The target was an anti-sigma factor antagonist from an unclassified Streptomyces.

Target sequence: MPREPVSPAQQIHVYETAGRTVVQLHGEIDIAVVLRVTAEMDAAINRPNTDVVVDLGPVEFLDCSGLGLLCRARRRAEERGGRLTLVCPHPRIRRMLRIVELDRVFAVTSTVDEALGVRTPAS

Starting nanobody, numbered sequentially along the chain: QLQLVESGGGLVQAGGSLRLSCTASGSALAMGWFRQGPGKEREFVASIRVSDGYTYYVDSVKGRFTISRDNAKNTLYLQMNSLKSEDTAVYYCAALSVGFMANDLHWGKGTRVTVSS

Predicted structure:
Amino acid sequence: MPREPVSPAQQIHVYETAGRTVVQLHGEIDIAVVLRVTAEMDAAINRPNTDVVVDLGPVEFLDCSGLGLLCRARRRAEERGGRLTLVCPHPRIRRMLRIVELDRVFAVTSTVDEALGVRTPAS
Amino acid sequence: QLQLVESGGGLVQAGGSLRLSCTASGSALAMGWFRQGPGKEREFVASIRVSDGYTYYVDSVKGRFTISRDNAKNTLYLQMNSLKSEDTAVYYCAALSVGFMANDLHWGKGTRVTVSS
């Protein structure tokens, strides 16, 4: 039996921590849901915290429309004088970024903590 | 520049129906409807994937609203049945296209729907 689609409310969760806006994406991010997710991402980027972290950790699938979402998000964050850091632990998604030559465009980390800079340096 | 023109809004009694239309001047990968009620943030209502017609709805409108598209006319529809007072809002047509280096999100100017009790 086919799985029931993840509801639109479950694909995106926005929260603020350490003076940053974190946009966490979940599940399958494809053209079917990208319209809503893009609108909600735009709203998240307009929040007072201009530095944005986009967390792809809970993402199961990302297609070309999802890449376009990320590119738009980065452009809009930069237009506000902030920056966008992408949390991407997935080798497959990193490979997709490389294939379309976006690996040189994004600041990418493997964890949210790394993106937030909360690690204490080892002595 | 993709242009979106909505029509079909108006005043309707609770339990009634309306059909919204949105004509697009160019190609989109997905189209949808959002709404903004009095004192509320804009919220997602429904969307349709242009390639195969697959549809998505927010839970509060499932079974009452139907999104559809006429490819030949490049026109998006929202059939709204069993309307409730909480459906009162300005309804916006939205379209997603692939622009140079990024997705472009386009908005219509909106059409007002008022549901009277």
């Amino acid at each position: 039996m086919p799985r029931e689609p993840v509801s639109p409310a479950q694909q995106i969760h926005v929260y603020e921590t350490a003076g940053r806006t974190v946009v966490q994406l979940h599940g399958e991010i494809d053209i079917a849901v990208v319209l809503r997710v893009t609108a909600e991402m735009d709203a998240a980027i307009n929040r007072p915290n201009t530095d944005v972290v986009v967390d792809l950790g809970p993402v199961e699938f990302l297609d070309c429309s999802g890449l376009g979402l990320l590119c738009r998000a980065r452009r809009r964050a930069e237009e506000r004088g902030g920056r966008l850091t992408l949390v991407c632990p997935h080798p497959r998604i990193r490979r997709m970024l490389r294939i379309v030559e976006l690996d040189r465009v994004f600041a990418v980390t493997s964890t949210v903590d790394e993106a937030l800079g909360v690690r204490t340096p080892a002595s | 520049q993709l242009q979106l023109v909505e029509s079909g809004g108006g005043l309707v009694q609770a339990g009634g129906s309306l059909r919204l239309s949105c004509t697009a001047s160019g190609s989109a990968l997905a189209m949808g409807w959002f709404r903004q009620g009095p004192g509320k943030e804009r919220e997602f209502v429904a969307s349709i994937r242009v390639s195969d017609g697959y549809t998505y709805y927010v839970d509060s409108v499932k079974g009452r609203f139907t999104i559809s598209r006429d490819n030949a006319k490049n026109t998006l529809y929202l059939q709204m049945n069993s309307l409730k007072s909480e459906d009162t809002a300005v309804y916006y047509c939205a379209a997603l296209s692939v622009g140079f280096m990024a997705n472009d999100l386009h908005w219509g100017k909106g059409t007002r729907v008022t549901v009277s009790s």

All structures and binding outcomes described here were predicted by computation, not measured.

The first candidate carried S97T+M101L+D104S in the nanobody's CDR3 loop. S97 had no consistent contact, while M101 and D104 grazed target C71 and R72, respectively. Computed binding went down, and the starting design remained the running best. No reliable pose emerged, so contacts could not explain the loss.

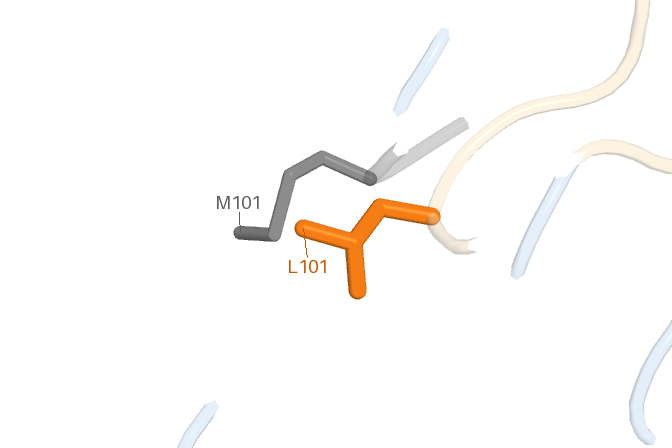
M101L, with no target residue close enough to draw; close-ups show old side chains in gray, new ones in orange and target residues in blue. Here and below, any dashes link polar atoms that lie close in one sampled model; only those that persist from model to model count as bonds in the text.

G99R replaced a CDR3 glycine that made no lasting contact with the target. Computed binding went up sharply, and the substitution was carried forward. The arginine had no stable partner either, but binder Y54 now rested against target A32, and binder N103 gained a hydrogen bond to target T38 and packing against target L69. Replacing a flexible glycine may have favored a loop shape that seated N103 better.

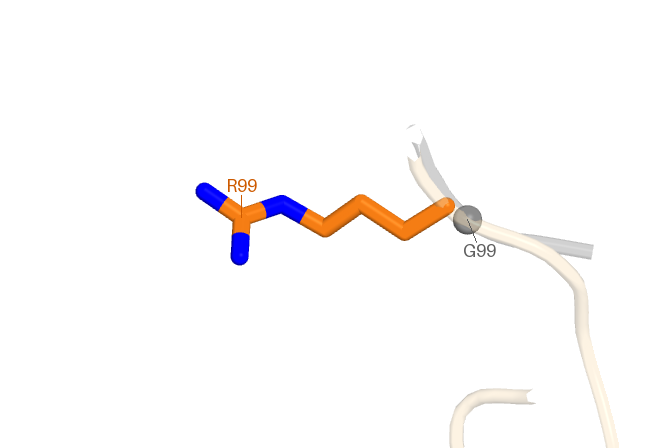
G99R, with no target residue close enough to draw.

A102S added a hydroxyl to a CDR3 alanine that lay against target C71 and R72. Computed binding went far down. The serine formed a hydrogen bond to target R75 but lacked the alanine's packing, suggesting that a polar contact alone could not replace a close fit against this helix.

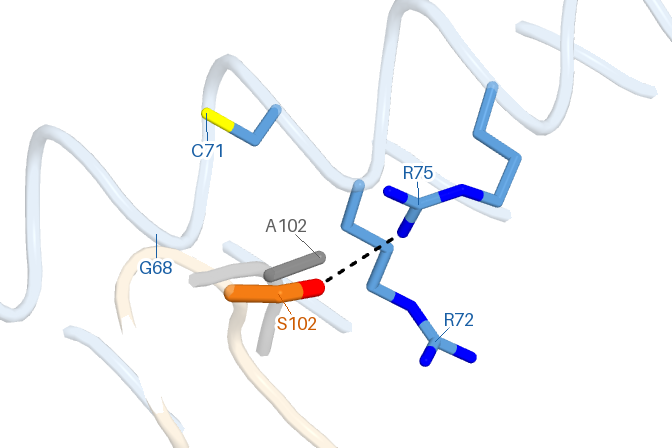
A102S with target G68, C71, R72 and R75.

F100N+A102E+D104Q changed the same alanine along with two loop neighbors: F100, which had no persistent contact, and D104, which brushed target R72. Computed binding went up, making this the running best. E102 kept the packing against target C71 and R72 and extended it to R75, with which it formed a salt bridge. N100 and Q104 added no contacts, and binder N103 stopped packing against target R72. Glutamate plausibly suited this basic patch by offering both methylene groups and a negative charge, although its contribution was not isolated.

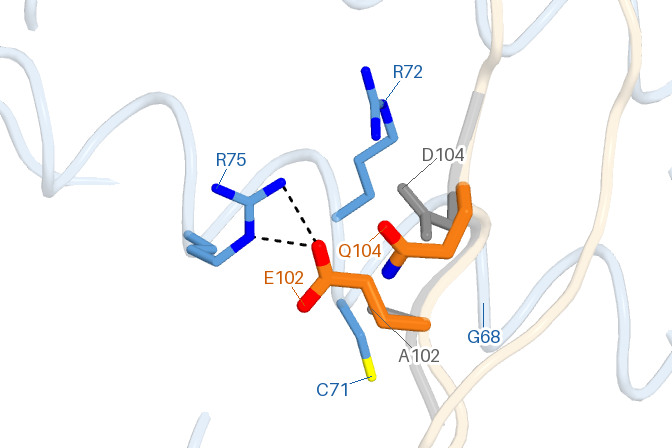
A102E+D104Q with target G68, C71, R72 and R75.

At the edge of CDR2, S47I replaced a serine in marginal contact with target A32 and L35. This sent computed binding steeply down. The isoleucine packed against target L35, but the pose shifted, perhaps because a branched side chain did not fit the space available.

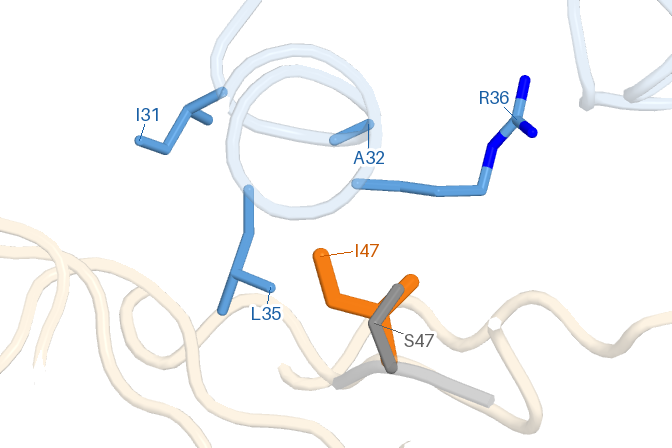
S47I with target I31, A32, L35 and R36.

The next candidate was Y56S+L105E. Y56, flanking CDR2, had skimmed target P5, Q11 and R36, while L105 in CDR3 had packed against target T38 and A39. Computed binding went down by a wide margin. The nanobody adopted a different pose, with S56 against target I31 and E105 forming a salt bridge to target R95 and touching target I99. A charge may have been poorly tolerated at the leucine's original site, though losing the tyrosine could also have mattered.

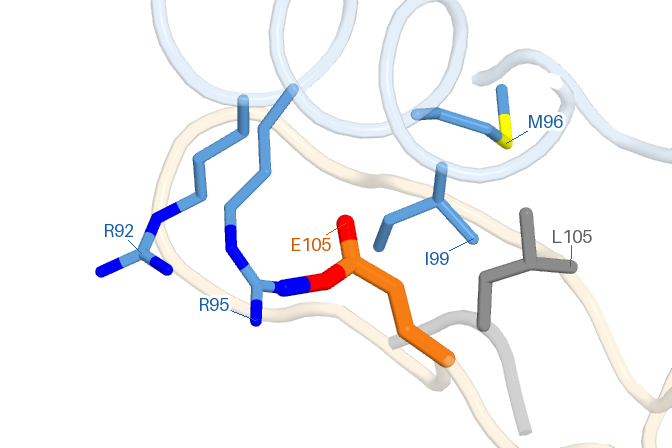
L105E in superposed models, with target R92, R95, M96 and I99.

L105W alone put a large aromatic side chain in place of the leucine on target T38 and A39. Computed binding went down heavily, and the nanobody could not be placed with confidence. Tryptophan was probably too bulky for this spot on the helix.

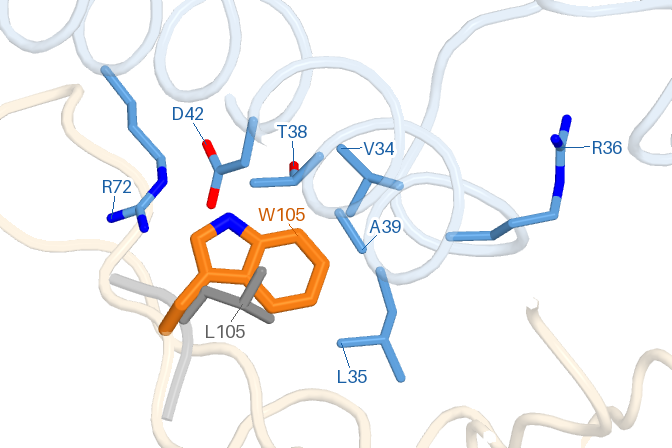
L105W overlaid on the running best's pose, with nearby target residues including L35, T38, A39 and D42.

A94D+E102L+L105H altered the base and body of CDR3. A94 had lightly touched target L35, E102 had held the salt bridge to target R75, and L105 had covered target T38 and A39. Computed binding went far down. In a shifted pose, the new residues made only glancing contacts: D94 with target C64 and V100, L102 with target R95, and H105 with target I99. Binder R49 gained a salt bridge to target D30, but binder F34, M101 and N103 lost their respective interactions with target A39, V100 and T38. The disruption could not be assigned to any one substitution.

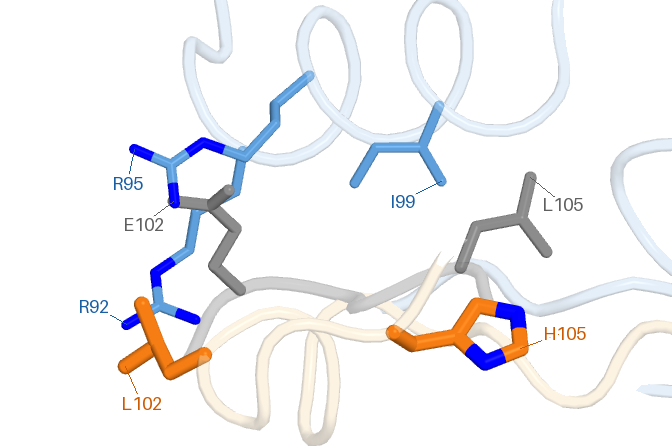
E102L+L105H in superposed models, with target R92, R95 and I99.

L29W+L105Y exchanged two leucines for aromatic residues, one in CDR1 against target I31 and the other against target T38 and A39. Computed binding went down markedly, with no dependable pose. Crowding at either site was a possible cause.

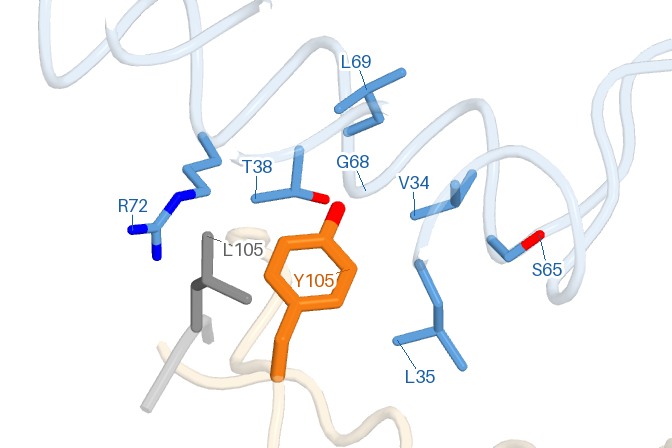
L105Y with nearby target residues including V34, L35, T38 and L69.

Y54G+E102A removed a CDR2 ring that had no consistent contact in the running best and shortened the glutamate lying against target C71, R72 and R75. The pair drove computed binding far down. The pose moved, and neither new residue held a contact. Loss of the salt bridge may have contributed, but alanine had been tolerated at 102 earlier, so a more flexible CDR2 was also a plausible factor.

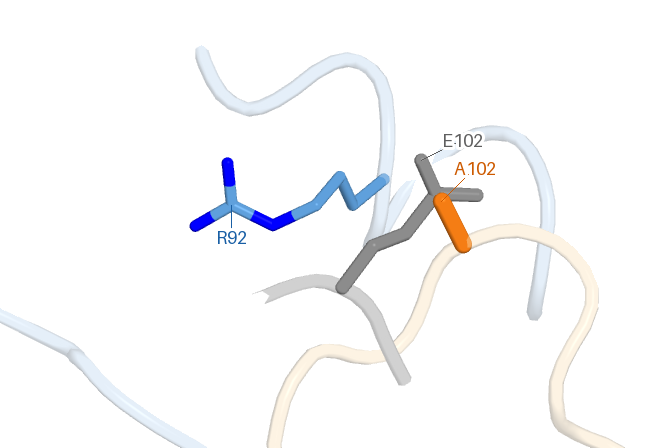
E102A in superposed models, with target R92.

Within CDR3, A95V+N103V replaced an alanine that grazed target L35 and an asparagine that packed against target G68. N103 also hydrogen-bonded to target T38 and the backbone of target S65, and through its own backbone to target G68 and R72. Computed binding went down sharply. V103 retained the bonds from its backbone and packed against target G68, L69 and R72, while V95 had no stable contact and binder M101 left target V100. The missing amide hydrogen bonds were a likely cause, although this candidate did not separate the two substitutions.

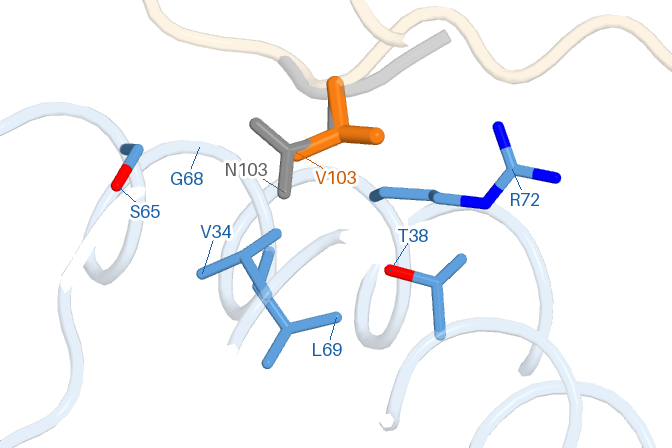
N103V with target V34, T38, S65, G68, L69 and R72.

V98I+M101L made two conservative changes in CDR3, where V98 had no regular partner and M101 lay against target V100. Computed binding went up, and both were kept in the running best. I98 reached target S65, L101 lightly touched target L67, G68, C71 and V100, and binder Y54 gained a hydrogen bond to the backbone of target R3. Isoleucine's extra carbon may have improved the fit, but neither substitution was tested alone.

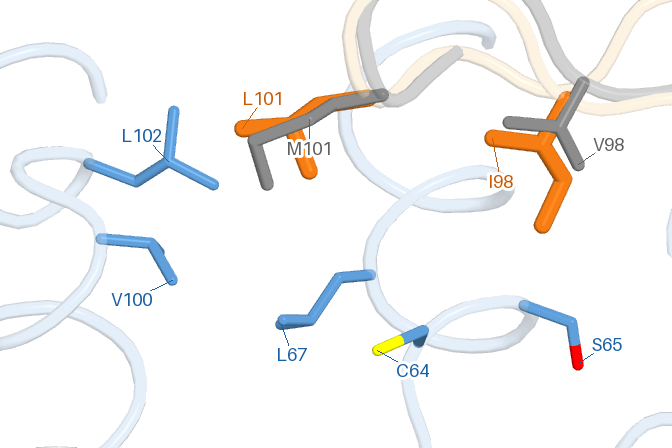
V98I+M101L with target C64, S65, L67, V100 and L102.

L105Q swapped the leucine on target T38 and A39 for a polar residue of similar size. Computed binding went a long way down. In a different pose, Q105 hydrogen-bonded to the backbone of target R92 and packed against target R95, M96 and I99. Together with L105W, this suggested that the original site needed both nonpolar character and moderate size.

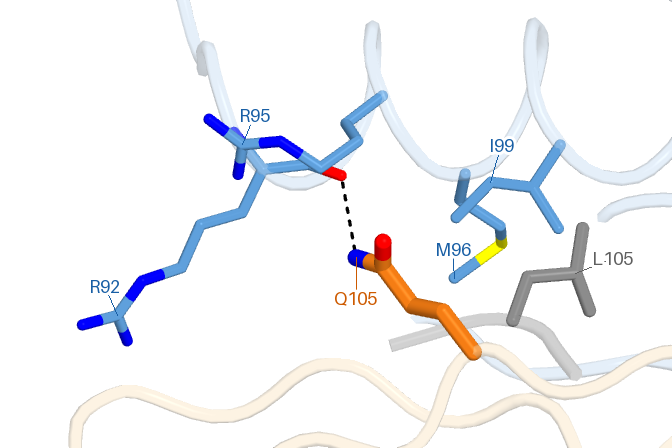
L105Q in superposed models, with target R92, R95, M96 and I99.

E102K+L105Y reversed the charge paired with target R75 and enlarged the side chain on target T38 and A39. Computed binding went down steeply, and no pose was trustworthy. Repulsion from the target's arginines and the bulk of tyrosine could each have played a part.

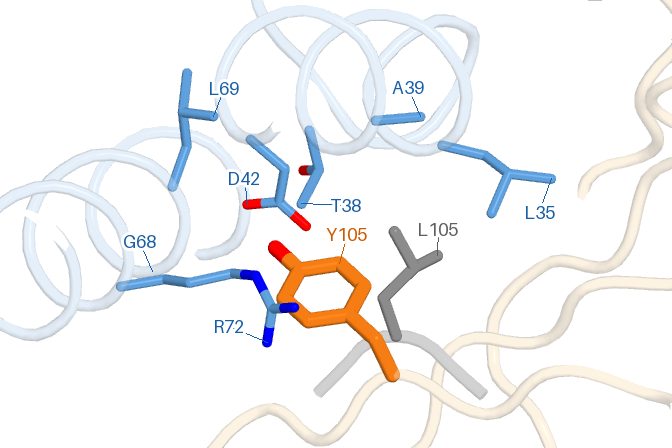
L105Y overlaid on the running best's pose, with nearby target residues including T38, A39, D42 and R72.

N103W placed an indole where asparagine had linked target T38, S65, G68 and R72. Computed binding went far down, leaving the pose uncertain. The ring probably could neither fit against target G68 nor reproduce the amide's hydrogen bonds.

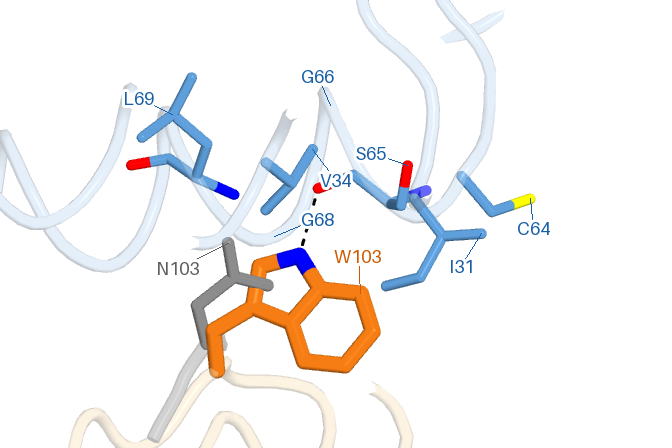
N103W with nearby target residues including V34, S65, G68 and L69.

N103I replaced that same hydrogen-bonding asparagine with a nonpolar residue much closer to it in size. Computed binding again went down greatly. I103 packed against target V34, S65, G68, L69 and R72 and kept the bonds from its own backbone. However, the side-chain bonds to target T38 and S65 were gone, as was the bond from binder Y54 to target R3. Broader packing apparently did not compensate for the amide.

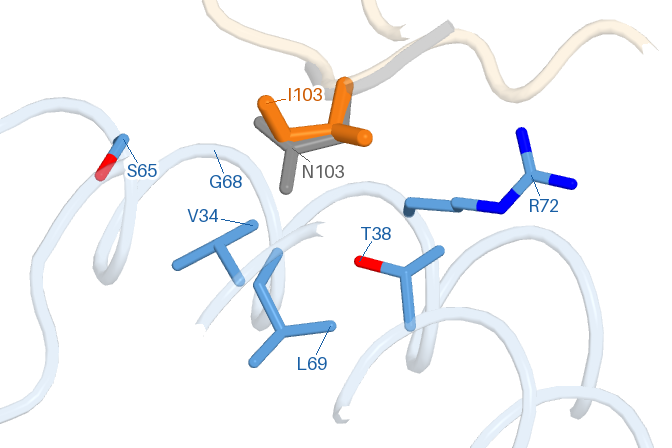
N103I with target V34, T38, S65, G68, L69 and R72.

The best design overall carried V98I+G99R+F100N+M101L+A102E+D104Q. Its computed binding was far above that of the starting design, and its interface was predicted with confidence.

Final sequence: QLQLVESGGGLVQAGGSLRLSCTASGSALAMGWFRQGPGKEREFVASIRVSDGYTYYVDSVKGRFTISRDNAKNTLYLQMNSLKSEDTAVYYCAALSIRNLENQLHWGKGTRVTVSS

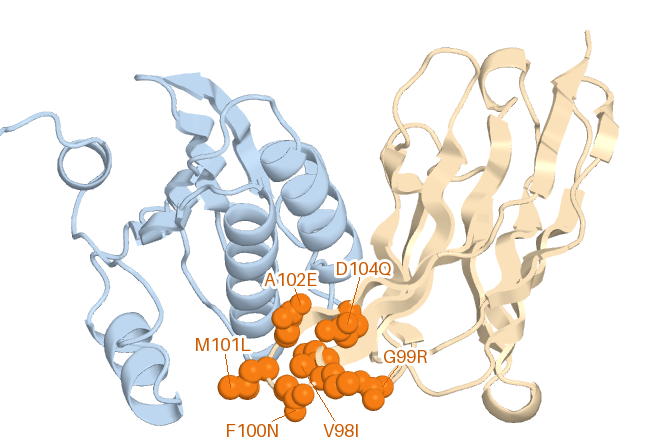
The whole final complex, with the target in pale blue, the binder in pale orange and side chains that differ from the start as orange spheres.

The predictions favored a binder that covered target I31, V34, L35, T38 and A39 with the nonpolar side chains of L29, F34, L96, L105 and W107. Binder F44 and R49 added packing against target R36 and I31, while binder Y54 and Y56 held the target's N-terminal segment. The clearest preferences lay in CDR3: asparagine at 103 to hydrogen-bond with target T38 and S65, and leucine at 105 to fit against target T38 and A39. Arginine was strongly favored over glycine at 99, apparently through an indirect effect. Glutamate at 102, paired with target R75, and isoleucine at 98, against target S65, were each favored as part of a combination.

The predictions disfavored serine at binder position 102, isoleucine at 47, hydrophobic replacements at 103, and polar, charged or aromatic residues at 105. New salt bridges or hydrogen bonds did not rescue computed binding in candidates that moved away from this pose.